The target is a nucleotidyltransferase from Pseudomonadota, and the sequence shown may be only one domain of it: MERLTRRLALARQALETLLELTILKAPNRIERDAAIQRFEYTVEACWKAAQAVLDTRFGVVVASPKPVVRACAQNGLLTEADGHAAMAMIDDHNLTSHTYNENLAAAIHGRLATHAGLMERWLEALENSAKVE
The starting binder is a nanobody, with residues numbered sequentially along the chain: QVQLVESGGGSVQAGGSLRLSCAASGSISSLLVMGWYRQAPGKQRELVAAIDRDGNTLYADFVKGRFTISRDNAKNTVYLQMNSLKPEDTAVYYCKALELGAIRPGELDPYWGQGTQVTVSS

Backbone model:
Amino acid sequence: MERLTRRLALARQALETLLELTILKAPNRIERDAAIQRFEYTVEACWKAAQAVLDTRFGVVVASPKPVVRACAQNGLLTEADGHAAMAMIDDHNLTSHTYNENLAAAIHGRLATHAGLMERWLEALENSAKVE
Amino acid sequence: QVQLVESGGGSVQAGGSLRLSCAASGSISSLLVMGWYRQAPGKQRELVAAIDRDGNTLYADFVKGRFTISRDNAKNTVYLQMNSLKPEDTAVYYCKALELGAIRPGELDPYWGQGTQVTVSS
């Protein structure tokens, strides 16, 4: 209960900051790298919160991001379409260790608004599922 | 360090208007985004609106065109014009500024104002 509530609160706080950063149209390199780093953190917080919801509310134990996404789609915490989008988001998260590549960093940054919208829908579903009654 | 001073809160009747102001001072050159959050009794704090240095904006869905965020760069002040106020808009409104951290690359430092009460009577 308290661990689940804390996980959800951390994910919500991370997402709020990421959403604010998505309004930057022409970030410089430092600002872009900050937005990508916040994206990394937010994805981590979201799938960890999803893992906790799956365990606590659904009795499903999964240990890594893509299995968590798959289980969320299977249990109605993501739509089928958003499950596919979340898989692509996890791929971008895995690519962030290579953002010394300027073209890759720009491409990931260009997708951040789409990813943040997905995580908003995902986190809303997780929060609703965590409410008992 | 950044300091935020809010003003403009108060009580109004439903359908009325208020304008909130938030003046930023201190080490403000690294501010990326400023905005407004609100917290009603028993609810989580939620984003209302945000604006960056270039004037790009973001609004929560519940705003539905009733609120407008704006920025005066010369004064380092952001405003929230709130029109067509409803009783459900009753909350403490907080100014937030997001600074790019100088010590750890990519770290983001949020600063919060003390909050200003907005009360909308039916």
Every structure and every binding outcome described here is computed by a model, not measured in a laboratory.

The first variant carries two mutations, L32E in CDR1 and N56G in CDR2. In the starting design, the binder's L32 rests against the target's E31, while N56 sits against K25. It is through L32E and N56G that the binder is modified, and its predicted affinity for the target falls sharply. The starting design remains the current lead. The model can't place either new residue reliably, so there are no new contacts to read. One likely problem is that E32 brings a negative charge close to the target's own negative E31, but the pair can't tell us how much each mutation costs.

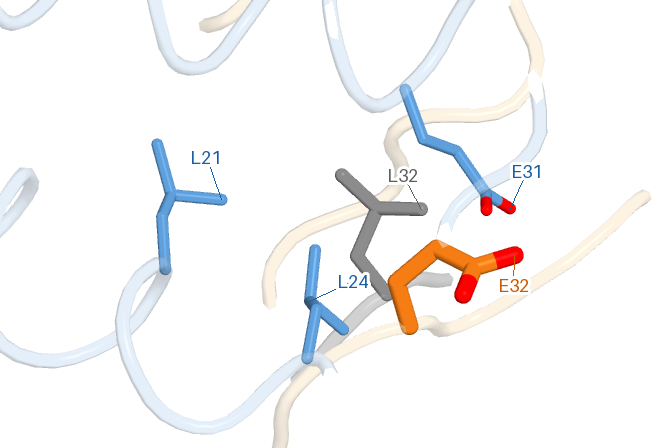
L32E, with the old side chain in gray, the new one in orange and target residues L21, L24 and E31 in blue, laid onto the earlier design's pose. These views use one predicted model apiece and draw its polar contacts as dashes; the text follows the consensus of the predictions, so the two can differ.

Next come V33K in CDR1 and L108Q in CDR3. V33 packs against the target's I23, and L108 against L21 and A34, so both old residues make greasy contacts. The V33K and L108Q variant shows much reduced predicted binding to the target, and neither mutation is kept. Again the new side chains have no dependable position. A plausible reason is that a charged lysine and a polar glutamine are poor replacements for side chains that nestle against hydrophobic neighbors.

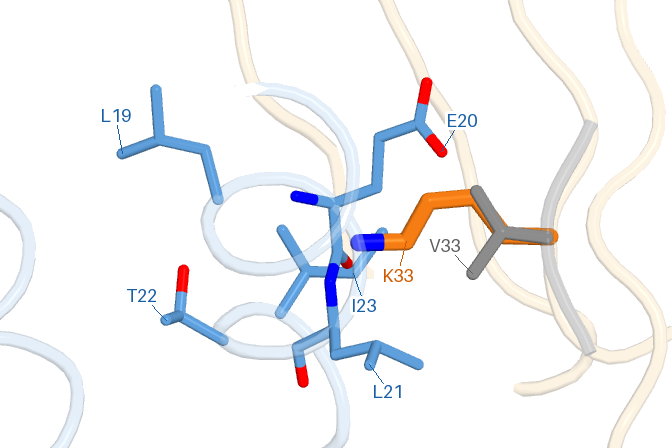
V33K beside target residues L19, E20, L21, T22 and I23, laid onto the earlier design's pose.

L32F returns to position 32 in CDR1, this time as a single mutation. The leucine it replaces packs on the target's E31. Think of L32F as a severe downgrade to predicted binding; L32 stays. The model gives no trustworthy placement for F32. Since phenylalanine is also hydrophobic, greasiness alone evidently doesn't satisfy this position in the model. The bulk of the aromatic ring may be the difficulty.

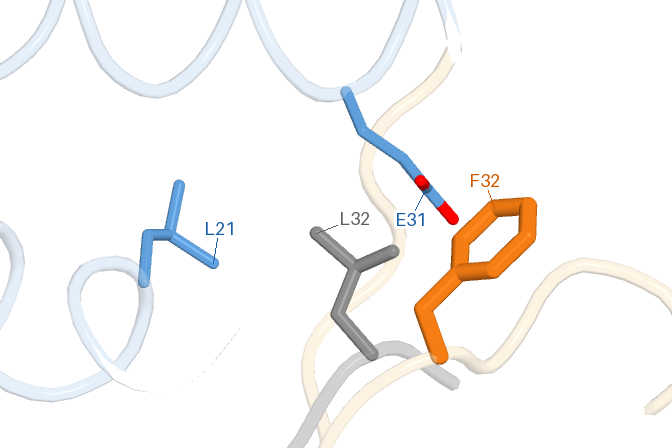
L32F beside target residues L21 and E31.

The next variant pairs D54E in CDR2 with G101S in CDR3. Neither D54 nor G101 has a steady contact with the target. The predicted binding call for D54E with G101S is improved relative to the current lead, so both mutations are carried forward. Curiously, E54 and S101 don't gain steady contacts of their own here. The one new contact is elsewhere, where the binder's L98 now packs on the target's E20. That doesn't really explain the gain, and the two mutations can't be credited separately.

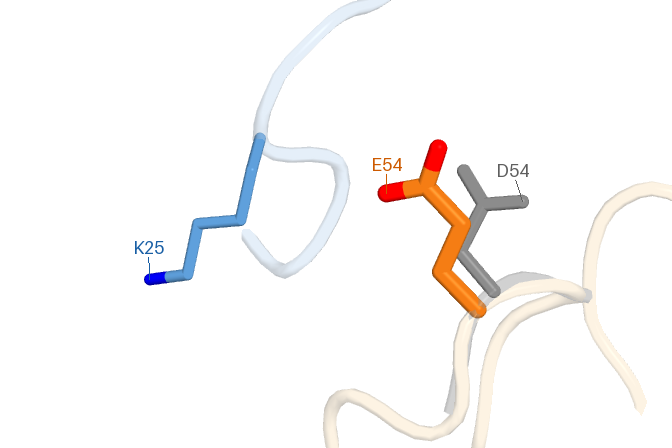
D54E beside target residue K25.

From this lead, S101N and L108V both alter CDR3. S101 has no steady target contact, whereas L108 packs on L21 and A34. When S101N and L108V are introduced, the complex with the target is predicted to be weaker, and the lead is unchanged. N101 still touches nothing steadily. V108 only grazes A34 and no longer packs on L21, perhaps because valine is smaller than leucine and fills less space. That makes L108V a reasonable suspect, though not a proven one.

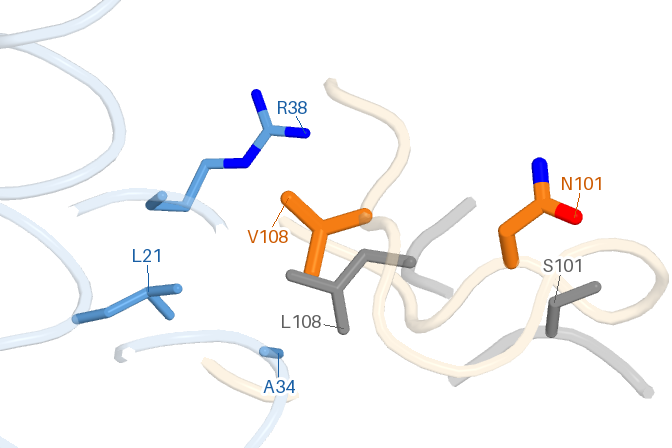
L108V and S101N, with target residues L21, A34 and R38.

Now consider R53E in CDR2 together with K96D in CDR3. Both old residues are positively charged and form salt bridges with the target: R53 with E31, and K96 with E20, which it also packs against. I'd call R53E with K96D a clear loser for predicted binding to the target, and R53 and K96 stay. Neither replacement settles into a believable pose. The charge argument is simple: each mutation swaps a positive partner for a negative one facing a target glutamate, so attraction probably becomes repulsion. The variant doesn't show which reversal matters more.

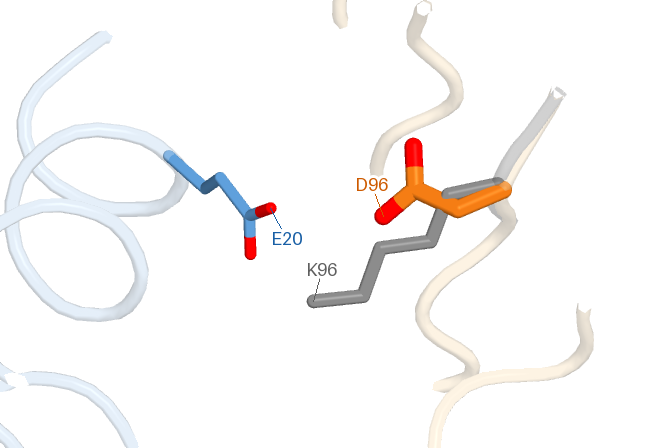
K96D beside target residue E20, laid onto the earlier design's pose.

L32D and V33K change two neighbors in CDR1. In the current lead, L32 packs on the target's L24 and E31, while V33 only brushes E20, L21, I23 and L24. It is through L32D and V33K that the binder is modified, and its predicted affinity for the target drops heavily. Neither is adopted. The modelled positions of D32 and K33 are too uncertain to interpret. Placing a negative charge at position 32, near E31, is again likely to be unfavorable, but K33 changes at the same time.

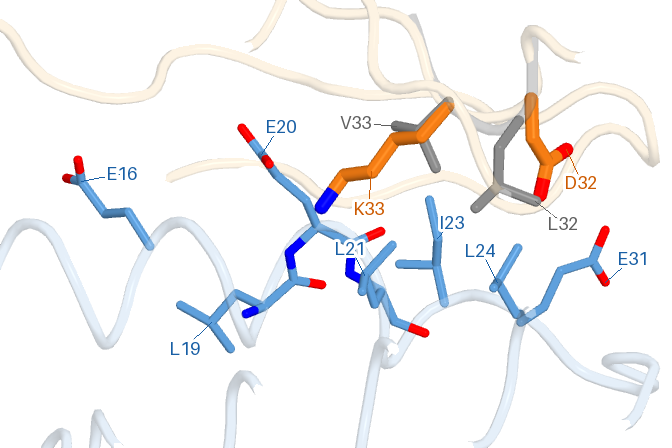
V33K and L32D among target residues E16, L19, E20, L21, I23, L24 and E31, laid onto the earlier design's pose.

N56G in CDR2 now appears alone. In the current lead, the side chain of N56 hydrogen-bonds to the backbone of the target's I23 and packs on I23 and K25. The N56G variant shows greatly reduced predicted binding to the target, so N56 is retained. G56 has only faint contact with I23 and K25. The binder's D52 picks up a hydrogen bond to the backbone of K25, but this evidently doesn't compensate. Glycine has no side chain with which to replace asparagine's hydrogen bond, which is the likeliest reason for the loss.

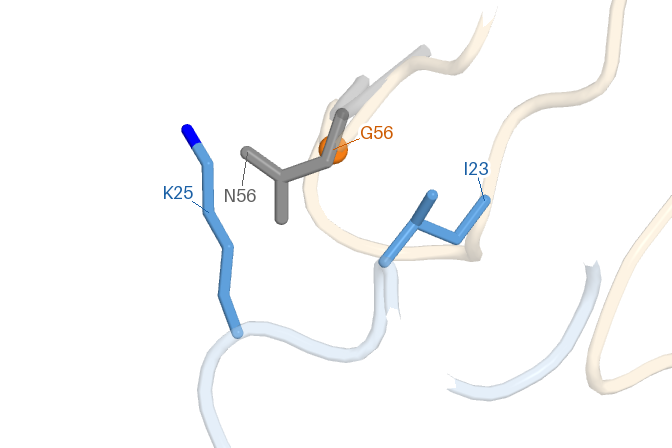
N56G beside target residues I23 and K25.

The next pair is D52M in CDR2 and K96Q in CDR3. D52 packs on I23 and L24, and K96 makes its salt bridge with E20 while packing against it. Think of D52M and K96Q as a major downgrade to predicted binding; the lead keeps both original residues. The model is unsure where M52 and Q96 go. Glutamine is polar but uncharged, so it can't form the salt bridge that K96 makes with E20. That may contribute, although D52M could be responsible for some or all of the loss.

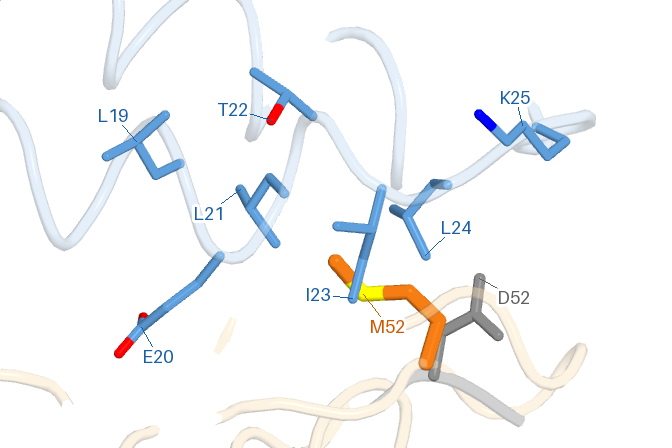
D52M beside target residues L19, E20, L21, T22, I23, L24 and K25, laid onto the earlier design's pose.

D52S tests the same CDR2 position by itself, again replacing an aspartate that packs on I23 and L24. The predicted binding call for D52S is improved relative to the current lead, and S52 is carried forward. Serine keeps both packing contacts and adds a side-chain hydrogen bond to the backbone of I23. Nearby, R53 and E54 now pack on L24, and E54 hydrogen-bonds to the backbone of K25, while N56 stops packing on K25. A small, polar side chain seems to suit this spot, as it can hydrogen-bond without needing much room.

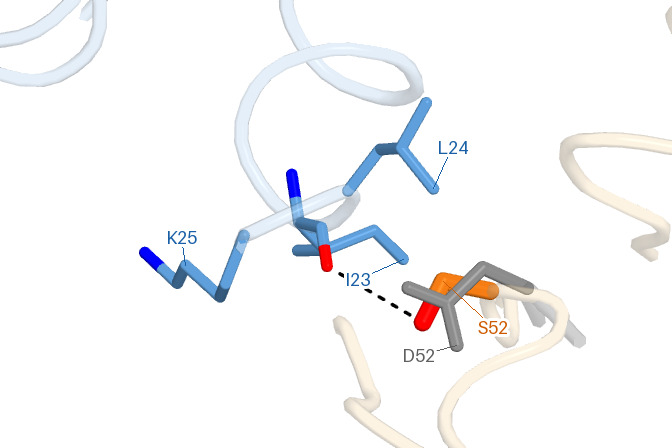
D52S beside target residues I23, L24 and K25.

S30G and V33T both fall in CDR1. S30 has no steady target contact, and V33 in this lead packs on E20. When S30G and V33T are introduced, the complex with the target is predicted to be tighter, so both join the lead. G30 remains without a steady contact, but T33 packs on E20 and also hydrogen-bonds to it. Y37 and L98 lose their packing on E20. Threonine is close to valine in size but brings a hydroxyl group, so the new hydrogen bond is a sensible explanation. S30G may still have contributed.

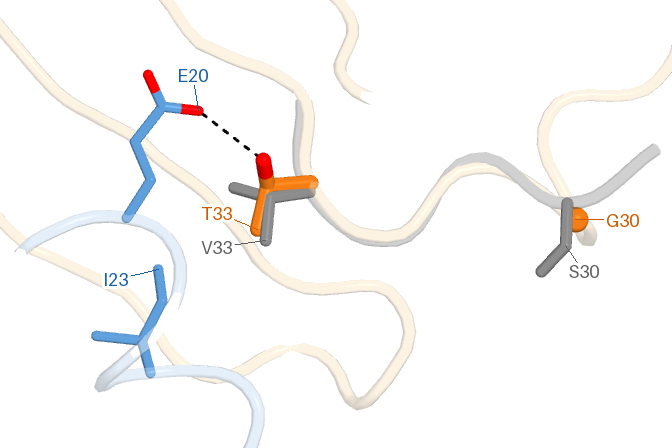
V33T and S30G, with target residues E20 and I23.

S52D puts aspartate back at position 52, accompanied by L108V in CDR3. S52 hydrogen-bonds to the backbone of I23 and packs on I23 and L24; L108 packs on L21 and A34. I'd call S52D with L108V a decided loser for predicted binding to the target, and S52 and L108 stay. D52 keeps the packing but not the hydrogen bond, and V108 packs on R38 instead of L21 and A34. Other contacts shift too: T33 trades E20 for I23, and Q44 loses its hydrogen bond to the backbone of A9. The lost contacts at both mutated positions fit the result, but their shares can't be separated.

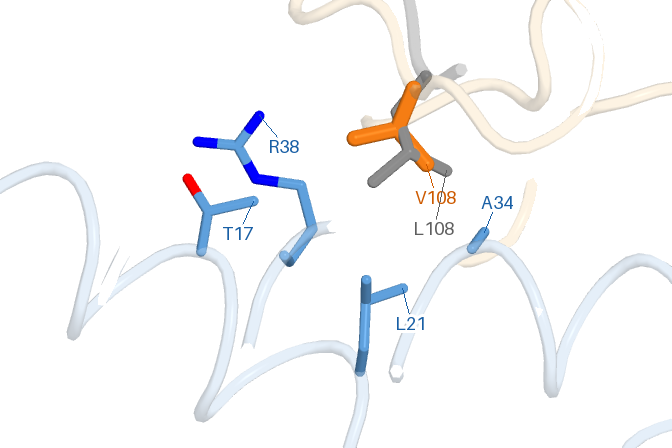
L108V beside target residues T17, L21, A34 and R38.

I51M and E54M place two methionines in CDR2. I51 only skims I23, but E54 is now well engaged: it packs on L24, K25 and A26, and its side chain hydrogen-bonds to the backbone of K25 and A26. It is through I51M and E54M that the binder is modified, and its predicted affinity for the target falls a long way. Both old residues are kept. No reliable pose emerges for either methionine. Methionine can't reproduce glutamate's charge or those hydrogen bonds, which probably hurts at position 54, though I51M remains a possible contributor.

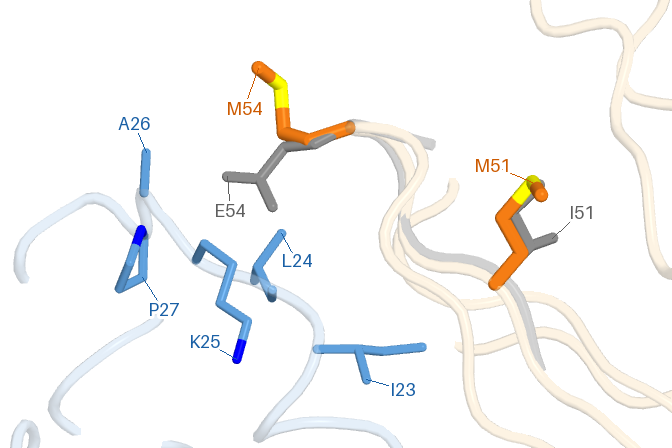
E54M and I51M beside target residues I23, L24, K25, A26 and P27, laid onto the earlier design's pose.

S52I is a single mutation at the CDR2 position where serine both packs on I23 and L24 and hydrogen-bonds to the backbone of I23. The S52I variant shows markedly reduced predicted binding to the target, so serine remains. I52 still packs on I23 and L24, but the hydrogen bond is gone. Away from the mutation, Q44 loses its contacts with A9, and R53 no longer packs on L24. Isoleucine's side chain can't hydrogen-bond, so packing alone appears not to be enough here.

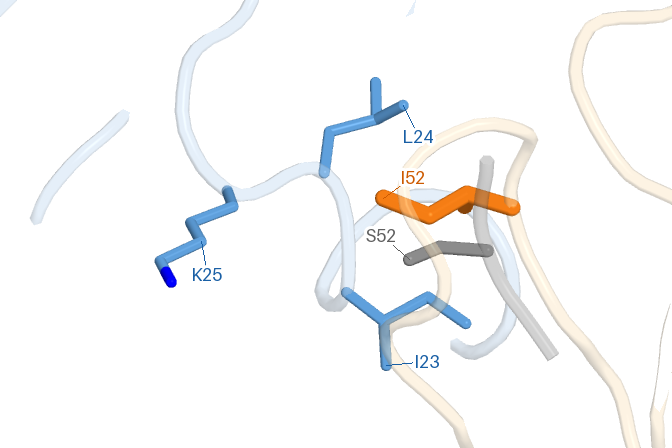
S52I beside target residues I23, L24 and K25.

T33K in CDR1 is combined with E54D in CDR2. T33 packs on and hydrogen-bonds to E20, while E54 packs on L24, K25 and A26 and hydrogen-bonds to the backbone of K25 and A26. Think of T33K and E54D as a steep downgrade to predicted binding; T33 and E54 stay. The new residues can't be positioned with confidence. Lysine might look attractive beside the negative E20, but its long side chain may simply be too large for the site. Aspartate is also shorter than glutamate and may not reach the same partners, so the blame is shared.

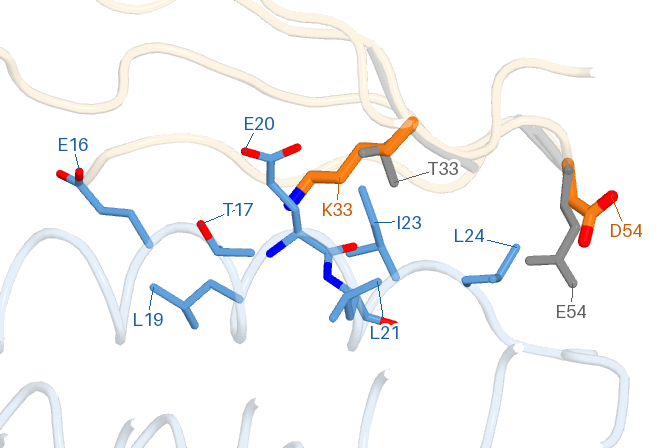
E54D and T33K among target residues E16, T17, L19, E20, L21, I23 and L24, laid onto the earlier design's pose.

R53F isolates a change at the CDR2 arginine, which packs on L24 and forms a salt bridge with E31. The predicted binding call for R53F is far weaker than for the current lead, and R53 is retained. F53 has no pose worth interpreting. Phenylalanine could in principle offer hydrophobic contact with L24, but it has no positive charge to pair with E31, and that is the most likely cost.

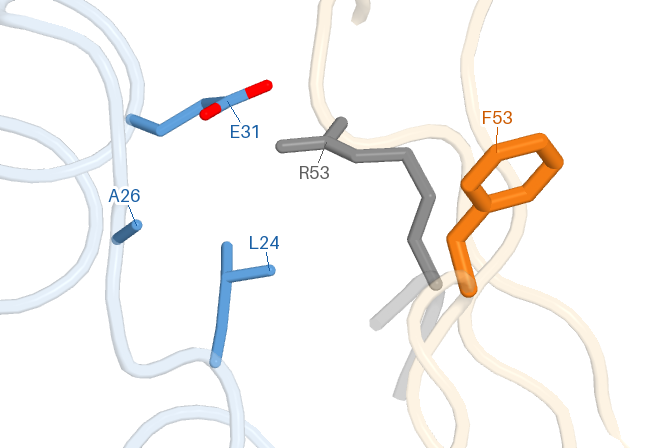
R53F beside target residues L24, A26 and E31, laid onto the earlier design's pose.

T33N in CDR1 is paired with T57V in CDR2. T33 packs on and hydrogen-bonds to E20, while T57 barely reaches I23. When T33N and T57V are introduced, the complex with the target is predicted to be much weaker, and neither is kept. N33 hydrogen-bonds to the backbone of E20 but no longer packs on that residue, and V57 is as loosely placed as T57 was. Y37 loses its packing on E16, and Q44 its contacts with A9. Asparagine's different shape may disturb the fit, but the contacts don't settle which mutation is at fault.

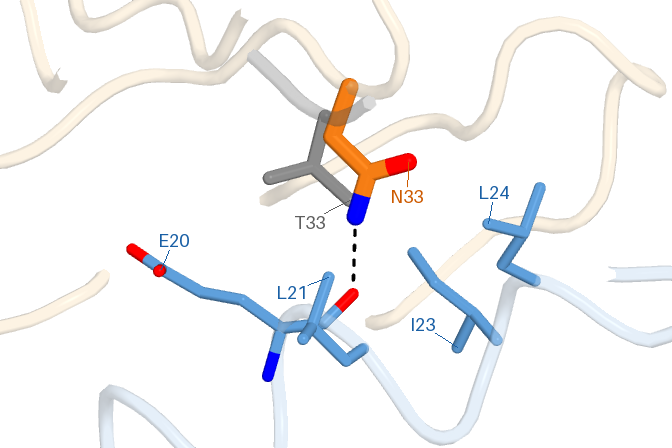
T33N beside target residues E20, L21, I23 and L24.

The overall best design is therefore the starting nanobody with S30G, V33T, D52S, D54E and G101S, and it is predicted to bind far better than the start: QVQLVESGGGSVQAGGSLRLSCAASGSISGLLTMGWYRQAPGKQRELVAAISREGNTLYADFVKGRFTISRDNAKNTVYLQMNSLKPEDTAVYYCKALELSAIRPGELDPYWGQGTQVTVSS

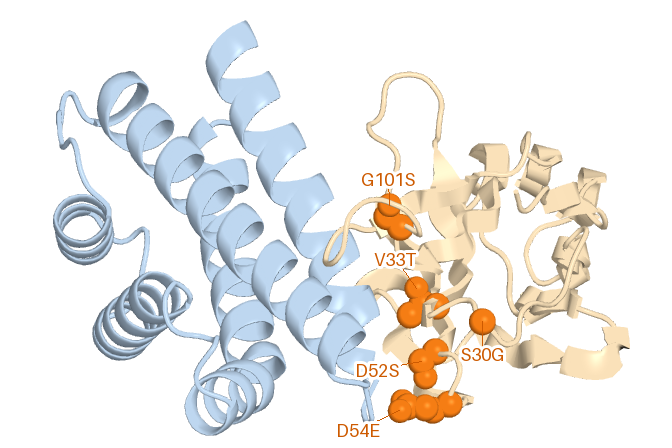
The whole final complex, with the target in pale blue, the binder in pale orange and the side chains that differ from the start as orange spheres.

Taken together, the predictions favor a binder that matches the target's mix of acidic and hydrophobic residues. Positive charge belongs at R53, facing E31, and at K96, facing E20. Losing the arginine alone is costly in the model; the evidence for K96 is less direct, because its changes always came with others. Position 32 favors leucine: phenylalanine alone fails, and the acidic replacements fail in combinations.

In CDR2, the predictions favor side chains that hydrogen-bond to the target's backbone while still packing. S52 and N56 do this at I23, and the single mutations S52I and N56G both carry a large predicted cost. E54 does it at K25 and A26, and glutamate is the best choice seen there, though every change at that position had a partner. At position 33, compact threonine is favored over lysine and asparagine, again with some doubt from paired mutations.

In CDR3, L108 is best left as a leucine against L21 and A34, since valine and glutamine appear only in losing combinations. L98 and L100 add hydrophobic contacts with T17, L21 and I30, but neither was mutated, so their importance is inferred from the modelled complex alone. What to avoid is negative charge facing E20 or E31, extra bulk at position 32, and trading a hydrogen-bonding side chain for a purely greasy one in CDR2. An opposite charge nearby isn't a guarantee either: lysine at position 33 sits near E20, yet every variant containing it is predicted to do much worse.